# Designing a minibinder for a 4-vinyl reductase 4VR domain-containing protein

The target is a 4-vinyl reductase 4VR domain-containing protein from a Betaproteobacteria bacterium.

Target sequence: MLVYRLMQYTMLDVLSKAHGEEVANEYFRQAGFLAGAEFARNVLDLKADFDTFVANLQTALKNLKIGILRMEAFNGDTGDIVLTVGQDLDCSGLPVTNETVCNYDEGFIAGILEAYTGKKYKVREVDCWANGDRVCRFQGNVVH

Starting binder sequence: NTDKKALLIFLKITAKSMLKALLKLAEKTKGKADKIDDDDEDVDELFKLLLKNYDDKEIKKIIKAMRKIFKKTEKEIEDL

Computed backbone of the complex, before any changes:
Amino acid sequence: MLVYRLMQYTMLDVLSKAHGEEVANEYFRQAGFLAGAEFARNVLDLKADFDTFVANLQTALKNLKIGILRMEAFNGDTGDIVLTVGQDLDCSGLPVTNETVCNYDEGFIAGILEAYTGKKYKVREVDCWANGDRVCRFQGNVVH
Amino acid sequence: NTDKKALLIFLKITAKSMLKALLKLAEKTKGKADKIDDDDEDVDELFKLLLKNYDDKEIKKIIKAMRKIFKKTEKEIEDL
């Protein structure tokens, strides 16, 4: 998975040099969204119940060595969700928190959630360095 | 080999989404990029299209490096 992250960093470098960081961030989030939706449709069971879907997603990310997913909170009334991904950020934990990489992951999660729920999500990273555990925490809110 | 298939899908989906985002941005900025064709576009064809949309030597060098990394990664996964 280091090579996967190297591709992301290389793509960030092109986007930032050619178009500036603000534009690069937004387009990286859009790229993440497309990838996450397609990943969910090809790799996950979108007809599974929520608990089974989350377990399958957790297993898929672990087996691909993308990261260790934890569901920290879920509001059954609003659909709002808090997720953490551990060990995925060892590459971004090297010298710099890379905002564009976080934007891709934000989009990726939003794409997966929309594919499963049919609802649009706004996903934002709220903490990349939670204590010594080096987890990224993502807040997902349903867009009404 | 289910894991191998999922890893190849993940790699290809990620590469295509990033390349399509770059091509859309190049089209918007320069107005002369050929439109991105259908969903069936091969990743290598997307790299070729992207190289046509940038004249800067340093940017082209980075795009060529990404193409090599993608091909090497794809081959390594296929050889698992």

All structures and binding effects here are predicted, and none has been measured.

## Candidate 1: I13H+Y54S

Problem: How does the starting binder fare with I13H in helix 1 and Y54S in a loop?

Solution: Predicted affinity decreases, so the start remains the parent sequence. Neither design has a reliable placement on the target, so contacts cannot explain the difference.

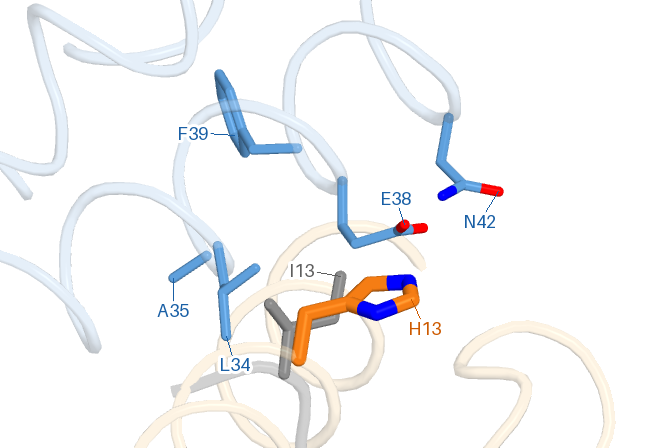
I13H near target Ala35, Glu38 and Phe39, with the old side chain gray, the new one orange and target residues blue. Only one of the repeated predictions is pictured each time, with dashes for its possible hydrogen bonds; the description keeps to bonds found in a majority of the models.

## Candidate 2: I9K+T14N+S17A+K75R

Problem: What follows from I9K, T14N and S17A in helix 1, with K75R in helix 3?

Solution: Predicted affinity increases, and this becomes the parent sequence. A defined binding mode appears: binder Asn14 rests on target Tyr4 and hydrogen-bonds to target Tyr104, while binder Ala17 fits against target Ala31, Leu34 and Ala35. Binder Lys9 grazes target Asn42, and binder Arg75 makes no lasting contact. The hydrogen bond and small nonpolar side chain plausibly help, though neither is tested alone.

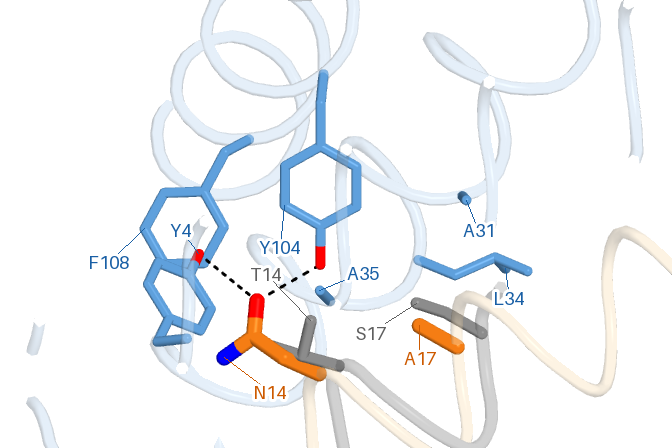
S17A and T14N near target Tyr4, Ala31, Leu34, Ala35 and Tyr104.

## Candidate 3: L7V+M18S+I63P+I69A

Problem: What do L7V+M18S in helix 1 and I63P+I69A in helix 3 do?

Solution: They are expected to hurt greatly and are discarded. Binder Met18 lies against target Met7, Gln8, Met11 and Tyr104 in the parent sequence, but the candidate has no dependable placement. Smaller side chains probably sacrifice packing, and proline may disrupt helix 3.

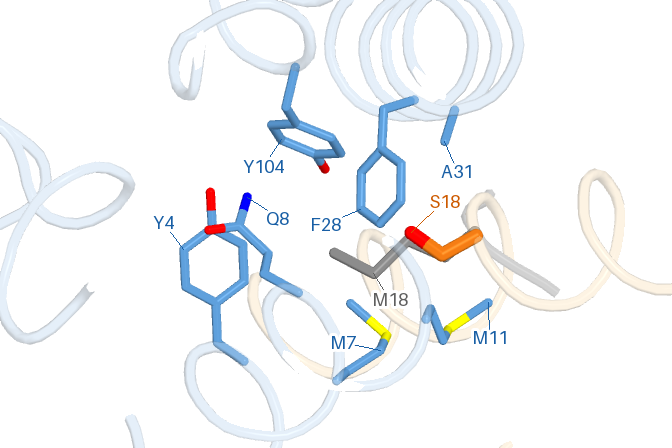
M18S near target Met7, Gln8, Met11 and Tyr104.

## Candidate 4: L11Q+K28R

Problem: How does helix 1 respond to L11Q+K28R?

Solution: The candidate is expected to be a much weaker binder, and the parent sequence stays. Its placement becomes uncertain, although binder Leu11 and Lys28 only brush target Met7 and Tyr27, respectively. Such light contacts do not explain the loss.

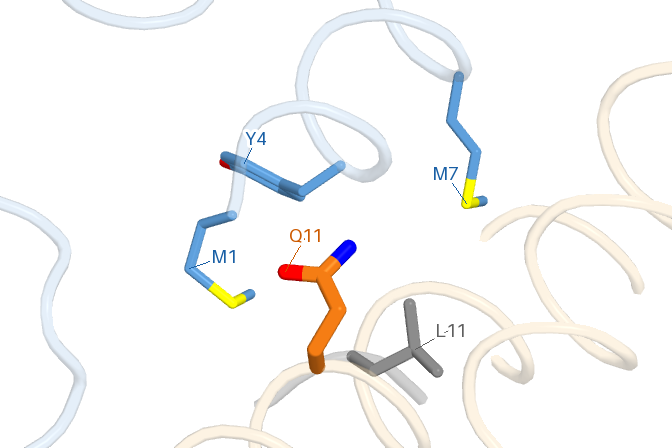
L11Q, overlaid on the parent sequence's pose, near target Met1, Tyr4 and Met7.

## Candidate 5: N14F+A17V+T29L+I69K

Problem: What happens with N14F+A17V+T29L in helix 1 and I69K in helix 3?

Solution: Predicted affinity decreases sharply, so none is kept. No clear binding mode survives. Phenylalanine cannot reproduce binder Asn14's hydrogen bond to target Tyr104, and valine may crowd the spot where binder Ala17 meets target Ala31, Leu34 and Ala35. The other changes could also contribute.

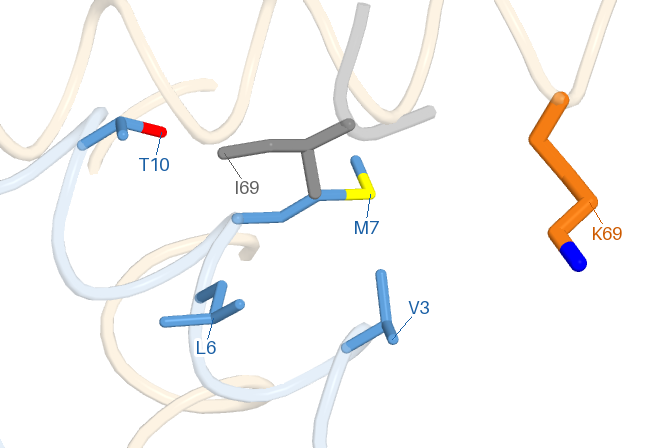
I69K, overlaid on the parent sequence's pose, near target Val3, Leu6 and Met7.

## Candidate 6: F10M+L25F+M66Q+F70Y

Problem: How do F10M+L25F in helix 1 and M66Q+F70Y in helix 3 compare with the parent sequence?

Solution: They are inferior by the score and are dropped. The candidate's position is unresolved. Binder Phe10 normally nestles among target Tyr4, Phe39, Leu64, Ile66 and Phe108, a hydrophobic pocket that flexible methionine may fill less well. M66Q also adds polarity where the binder meets target Thr10 and Met11.

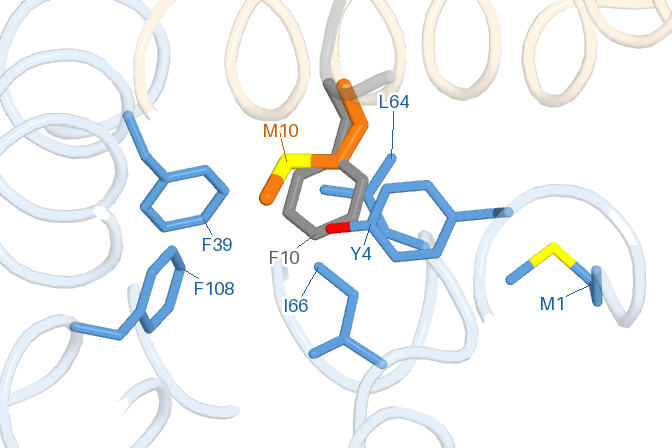
F10M near target Tyr4, Phe39, Leu64, Ile66 and Phe108.

## Candidate 7: I13A+F70N

Problem: What is the effect of I13A in helix 1 with F70N in helix 3?

Solution: The pair is expected to hurt badly and is not retained. In the parent sequence, binder Ile13 covers target Ala35 and Glu38, and binder Phe70 meets target Met7. Removing this nonpolar bulk may be why the candidate lacks a settled placement.

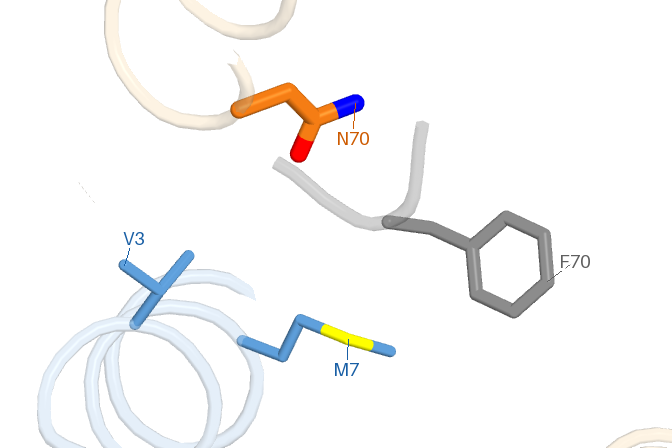
F70N, overlaid on the parent sequence's pose, near target Val3 and Met7.

## Candidate 8: K20R+I69E

Problem: How does the binder fare with K20R in helix 1 and I69E in helix 3?

Solution: The pair is expected to help, giving a new parent sequence. Neither lysine nor arginine at binder position 20 holds a target contact. Binder Ile69 packs against target Val3, Leu6 and Met7, whereas its glutamate replacement only skims Leu6. Binder Ala15 and Met66 pick up target Met7, while binder Met18 loses target Tyr104. These mixed effects leave the gain unexplained.

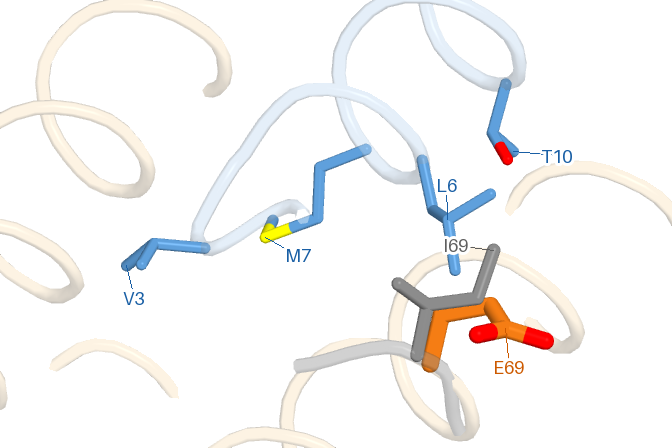
I69E near target Val3, Leu6 and Met7.

## Candidate 9: N14S+A17S+A65V+E69D

Problem: What comes of N14S+A17S in helix 1 and A65V+E69D in helix 3?

Solution: A far weaker binder is expected, so the parent sequence stands. The placement is no longer reliable. Serine may be too short to replace binder Asn14's bond to target Tyr104, and too polar to replace binder Ala17 against target Leu34 and Ala35. The helix 3 changes affect only faint contacts but cannot be excluded.

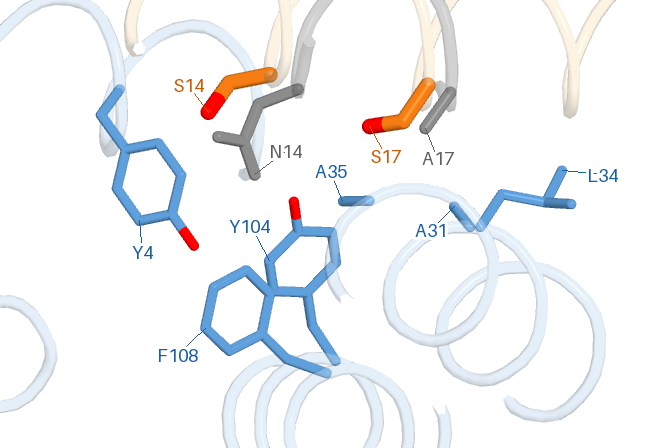
A17S and N14S near target Tyr4, Leu34, Ala35 and Tyr104.

## Candidate 10: K16R+I62V

Problem: What do K16R in helix 1 and I62V in helix 3 do?

Solution: Predicted affinity increases, and both carry forward. Binder Arg16 forms a salt bridge with target Glu38 that lysine did not. As the binder shifts, its residue 62 moves from target Asp13, Val14 and Lys17 to Thr10, Met11 and Val14. Binder Ile13 gains target Phe39, though binder Phe10 loses target Tyr4. Charge pairing and a closer fit for valine may both contribute.

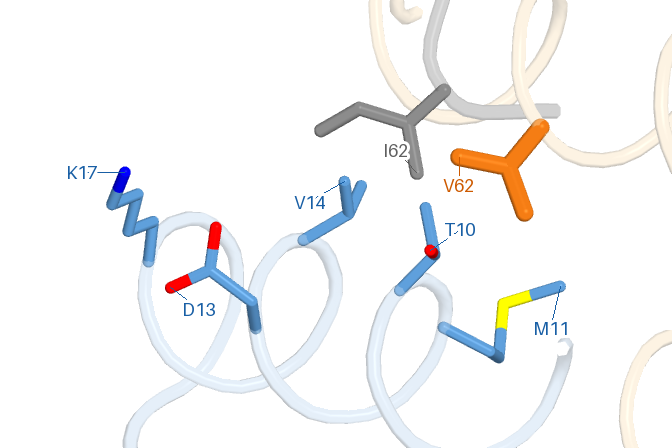
I62V near target Thr10, Met11, Asp13, Val14 and Lys17.

## Candidate 11: K9Y+L25K

Problem: What happens when helix 1 receives K9Y+L25K?

Solution: The candidate is far inferior by the score and is set aside. It has no well-defined placement. Tyrosine may be unable to mimic binder Lys9's hydrogen bond to the backbone of target Asn42, and lysine puts a charge where binder Leu25 meets nonpolar target Val23.

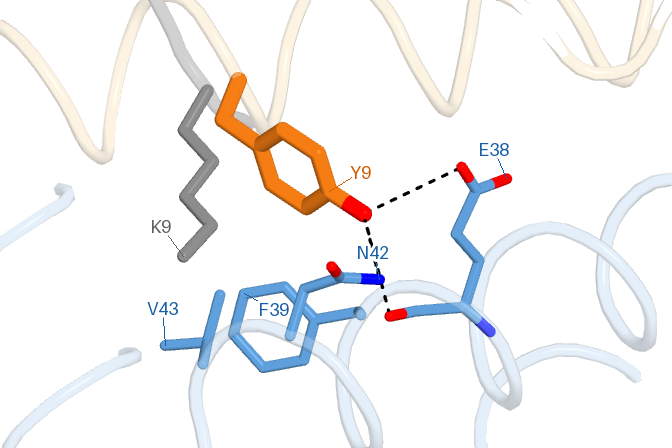
K9Y near target Glu38, Phe39, Asn42 and Val43.

## Candidate 12: I13Y+A21I

Problem: How does I13Y+A21I in helix 1 affect predicted binding?

Solution: Predicted affinity decreases steeply, and neither change stays. Binder Tyr13 trades target Ala35 for Asn42, while binder Ile21 adds target Met11 and Leu34 to alanine's contacts with Tyr27, Gln30 and Ala31. However, binder Lys9 loses its hydrogen bond to target Asn42, and binder Met18's backbone loses one to target Tyr27. The added bulk may unseat the helix despite the extra packing.

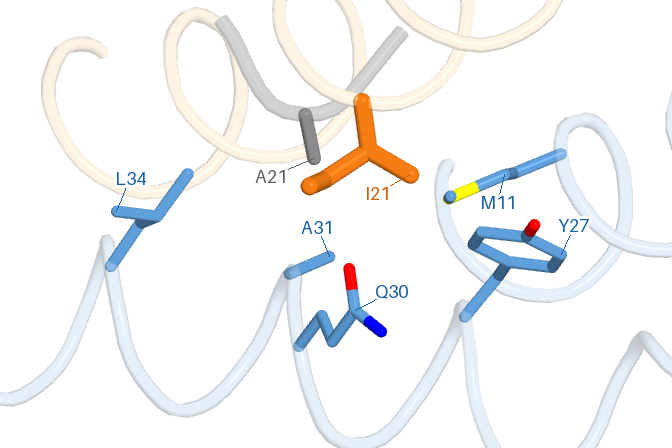
A21I near target Met11, Tyr27, Gln30, Ala31 and Leu34.

## Candidate 13: M18Y+V62I

Problem: What follows from M18Y in helix 1 and V62I in helix 3?

Solution: Both are dropped, as together they are expected to hurt severely. The binding mode becomes uncertain. A rigid ring may not fit where binder Met18 lies beside target Tyr4, and isoleucine undoes the earlier change at binder position 62, now against target Thr10, Met11 and Val14.

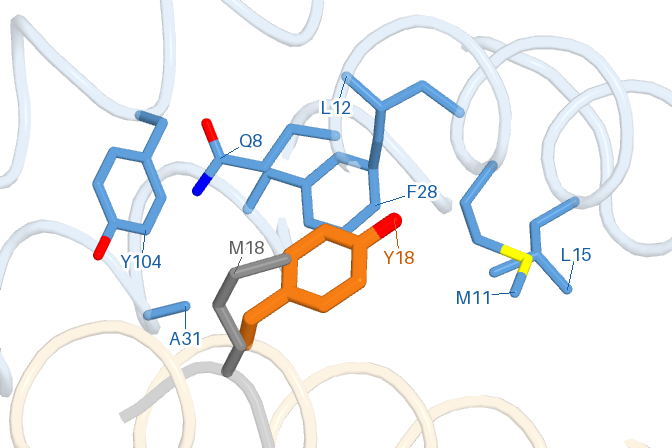
M18Y near target Met11, Phe28, Ala31 and Tyr104.

## Candidate 14: D3Q+A15V

Problem: How does the binder fare with D3Q+A15V in helix 1?

Solution: It is expected to be a stronger binder and becomes the parent sequence. Binder Asp3 merely grazes target Asn63, whereas glutamine, a longer side chain and a hydrogen-bond donor, bonds to its backbone. Binder residue 15 exchanges a light touch on target Tyr4 for ones on Val3 and Met7. Binder Met18 swaps target Tyr4 for Met7 and Phe28, while binder Lys9 releases target Asn42. The new bond and repacking may share the credit.

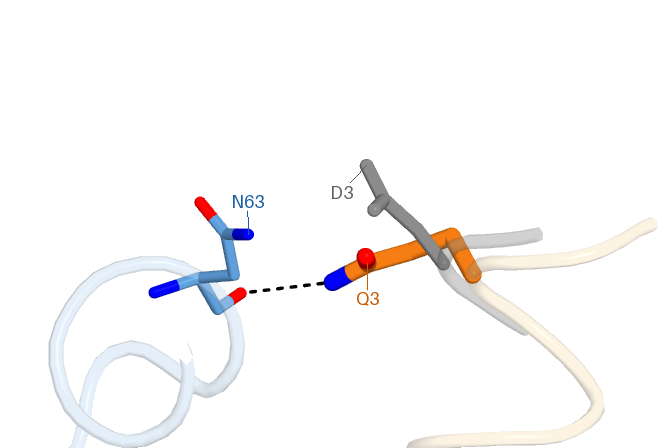
D3Q near target Asn63.

## Candidate 15: I59V+F70S

Problem: What does I59V+F70S do in helix 3?

Solution: Predicted affinity decreases greatly, leaving the parent sequence in place. Binder Val59 keeps isoleucine's contacts with target Val14 and Leu15, while binder Ser70 loses phenylalanine's slight touch on target Val3. Binder Phe10, Ile13 and Thr73 also lose target Tyr4, Phe39 and Met1, respectively. These scattered losses suggest the larger side chains help support the binder's shape.

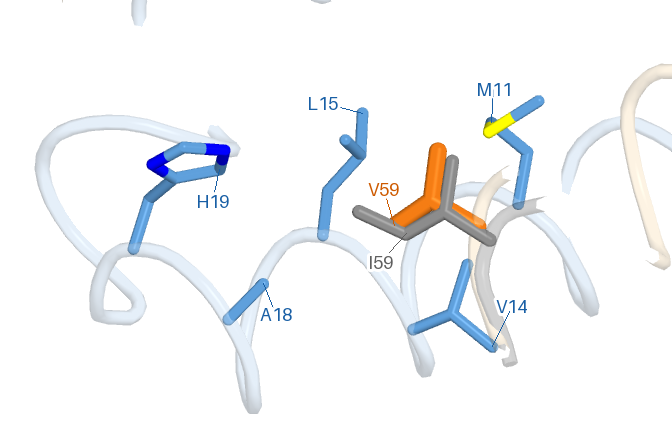
I59V near target Val14 and Leu15.

## Candidate 16: L7K+L11K+R16Y+K24L

Problem: What is the effect of L7K+L11K+R16Y+K24L in helix 1?

Solution: The set is far inferior by the score and is discarded. No trustworthy placement remains. R16Y removes the salt bridge to target Glu38, and L11K puts a charge where binder Leu11 rests on target Tyr4. Either could matter, as could the changes at the lighter contacts.

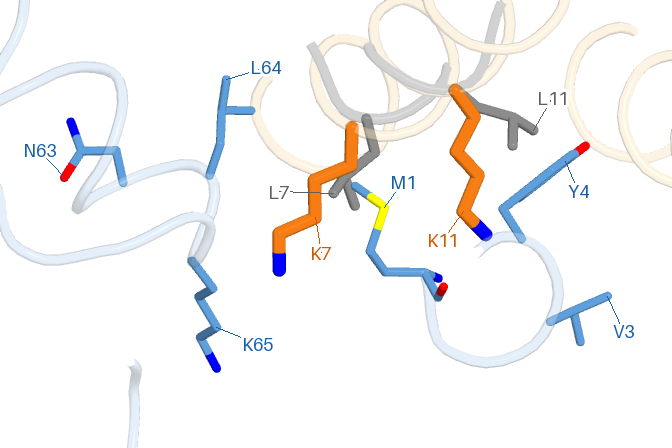
L11K and L7K near target Met1, Val3, Tyr4 and Leu64.

## Candidate 17: L7E+E27L+D34H+D56N

Problem: What comes of L7E+E27L in helix 1 with D34H+D56N in loops?

Solution: The candidate is superior by the score, and all the changes are kept. Before and after, binder residues 7 and 56 just brush target Leu64 and Ala18, respectively, while binder residues 27 and 34 hold no target contact. Binder Lys9 regains its bond to target Asn42 and binder Leu11 gains target Met1 and Val3, though some packing is lost elsewhere. Any benefit is probably indirect.

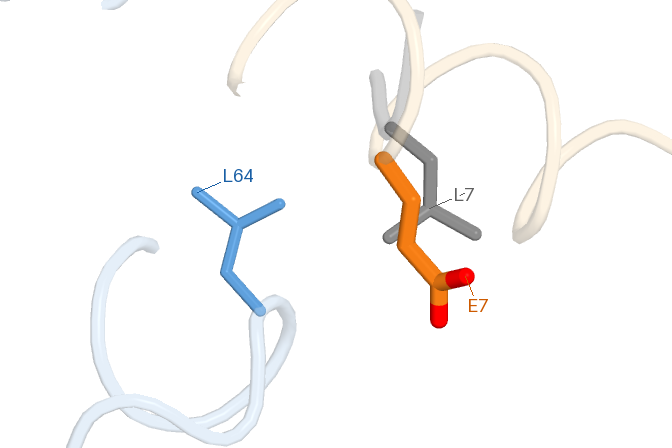
L7E near target Leu64.

## The resulting design

Candidate 17 is the best overall, with a confidently modelled interface and much higher predicted affinity than the start.

Final sequence: NTQKKAELKFLKINVRAMLRALLKLALKTKGKAHKIDDDDEDVDELFKLLLKNYDNKEIKKVIKAMRKEFKKTEREIEDL

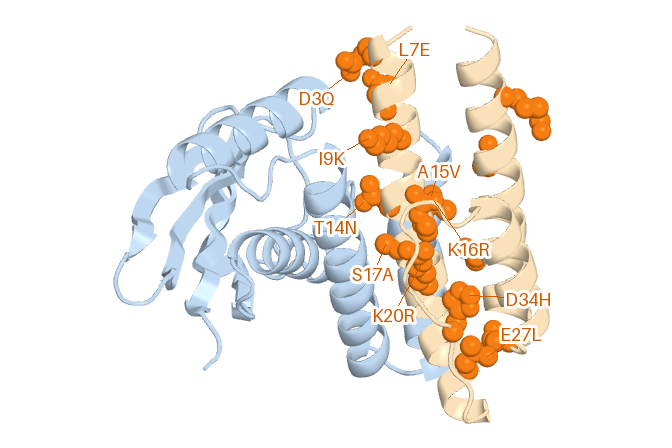
The whole final complex, with the target pale blue, the binder pale orange and side chains that differ from the start as orange spheres.

## What this target wants from a binder

The predictions favor a largely hydrophobic face on helix 1, although grouped changes make each position's role an inference. Binder Phe10 fills the pocket of target Phe39, Leu64, Ile66 and Phe108, and flexible binder Met18 lies among target Met7, Phe28, Ala31 and Tyr104. Binder Leu11, Ile13 and Leu25 extend this face, while alanines at binder positions 17 and 21 suit the close approach to target Ala31, Leu34 and Ala35. From helix 3, binder Ile59, Val62 and Met66 cover the target helix running from Leu6 to Leu15.

The favored polar side chains have specific partners. Binder Asn14 hydrogen-bonds to target Tyr104, binder Gln3 and Lys9 reach the backbone of target Asn63 and Asn42, and binder Arg16 and Arg20 pair with target Glu38.

The predictions argue against enlarging binder Ala17 or Ala21, replacing binder Ile13, Asn14 or Met18, and making binder Leu11 or Phe70 polar. Extra contacts alone do not ensure higher predicted affinity, especially when they come at the cost of hydrogen bonds.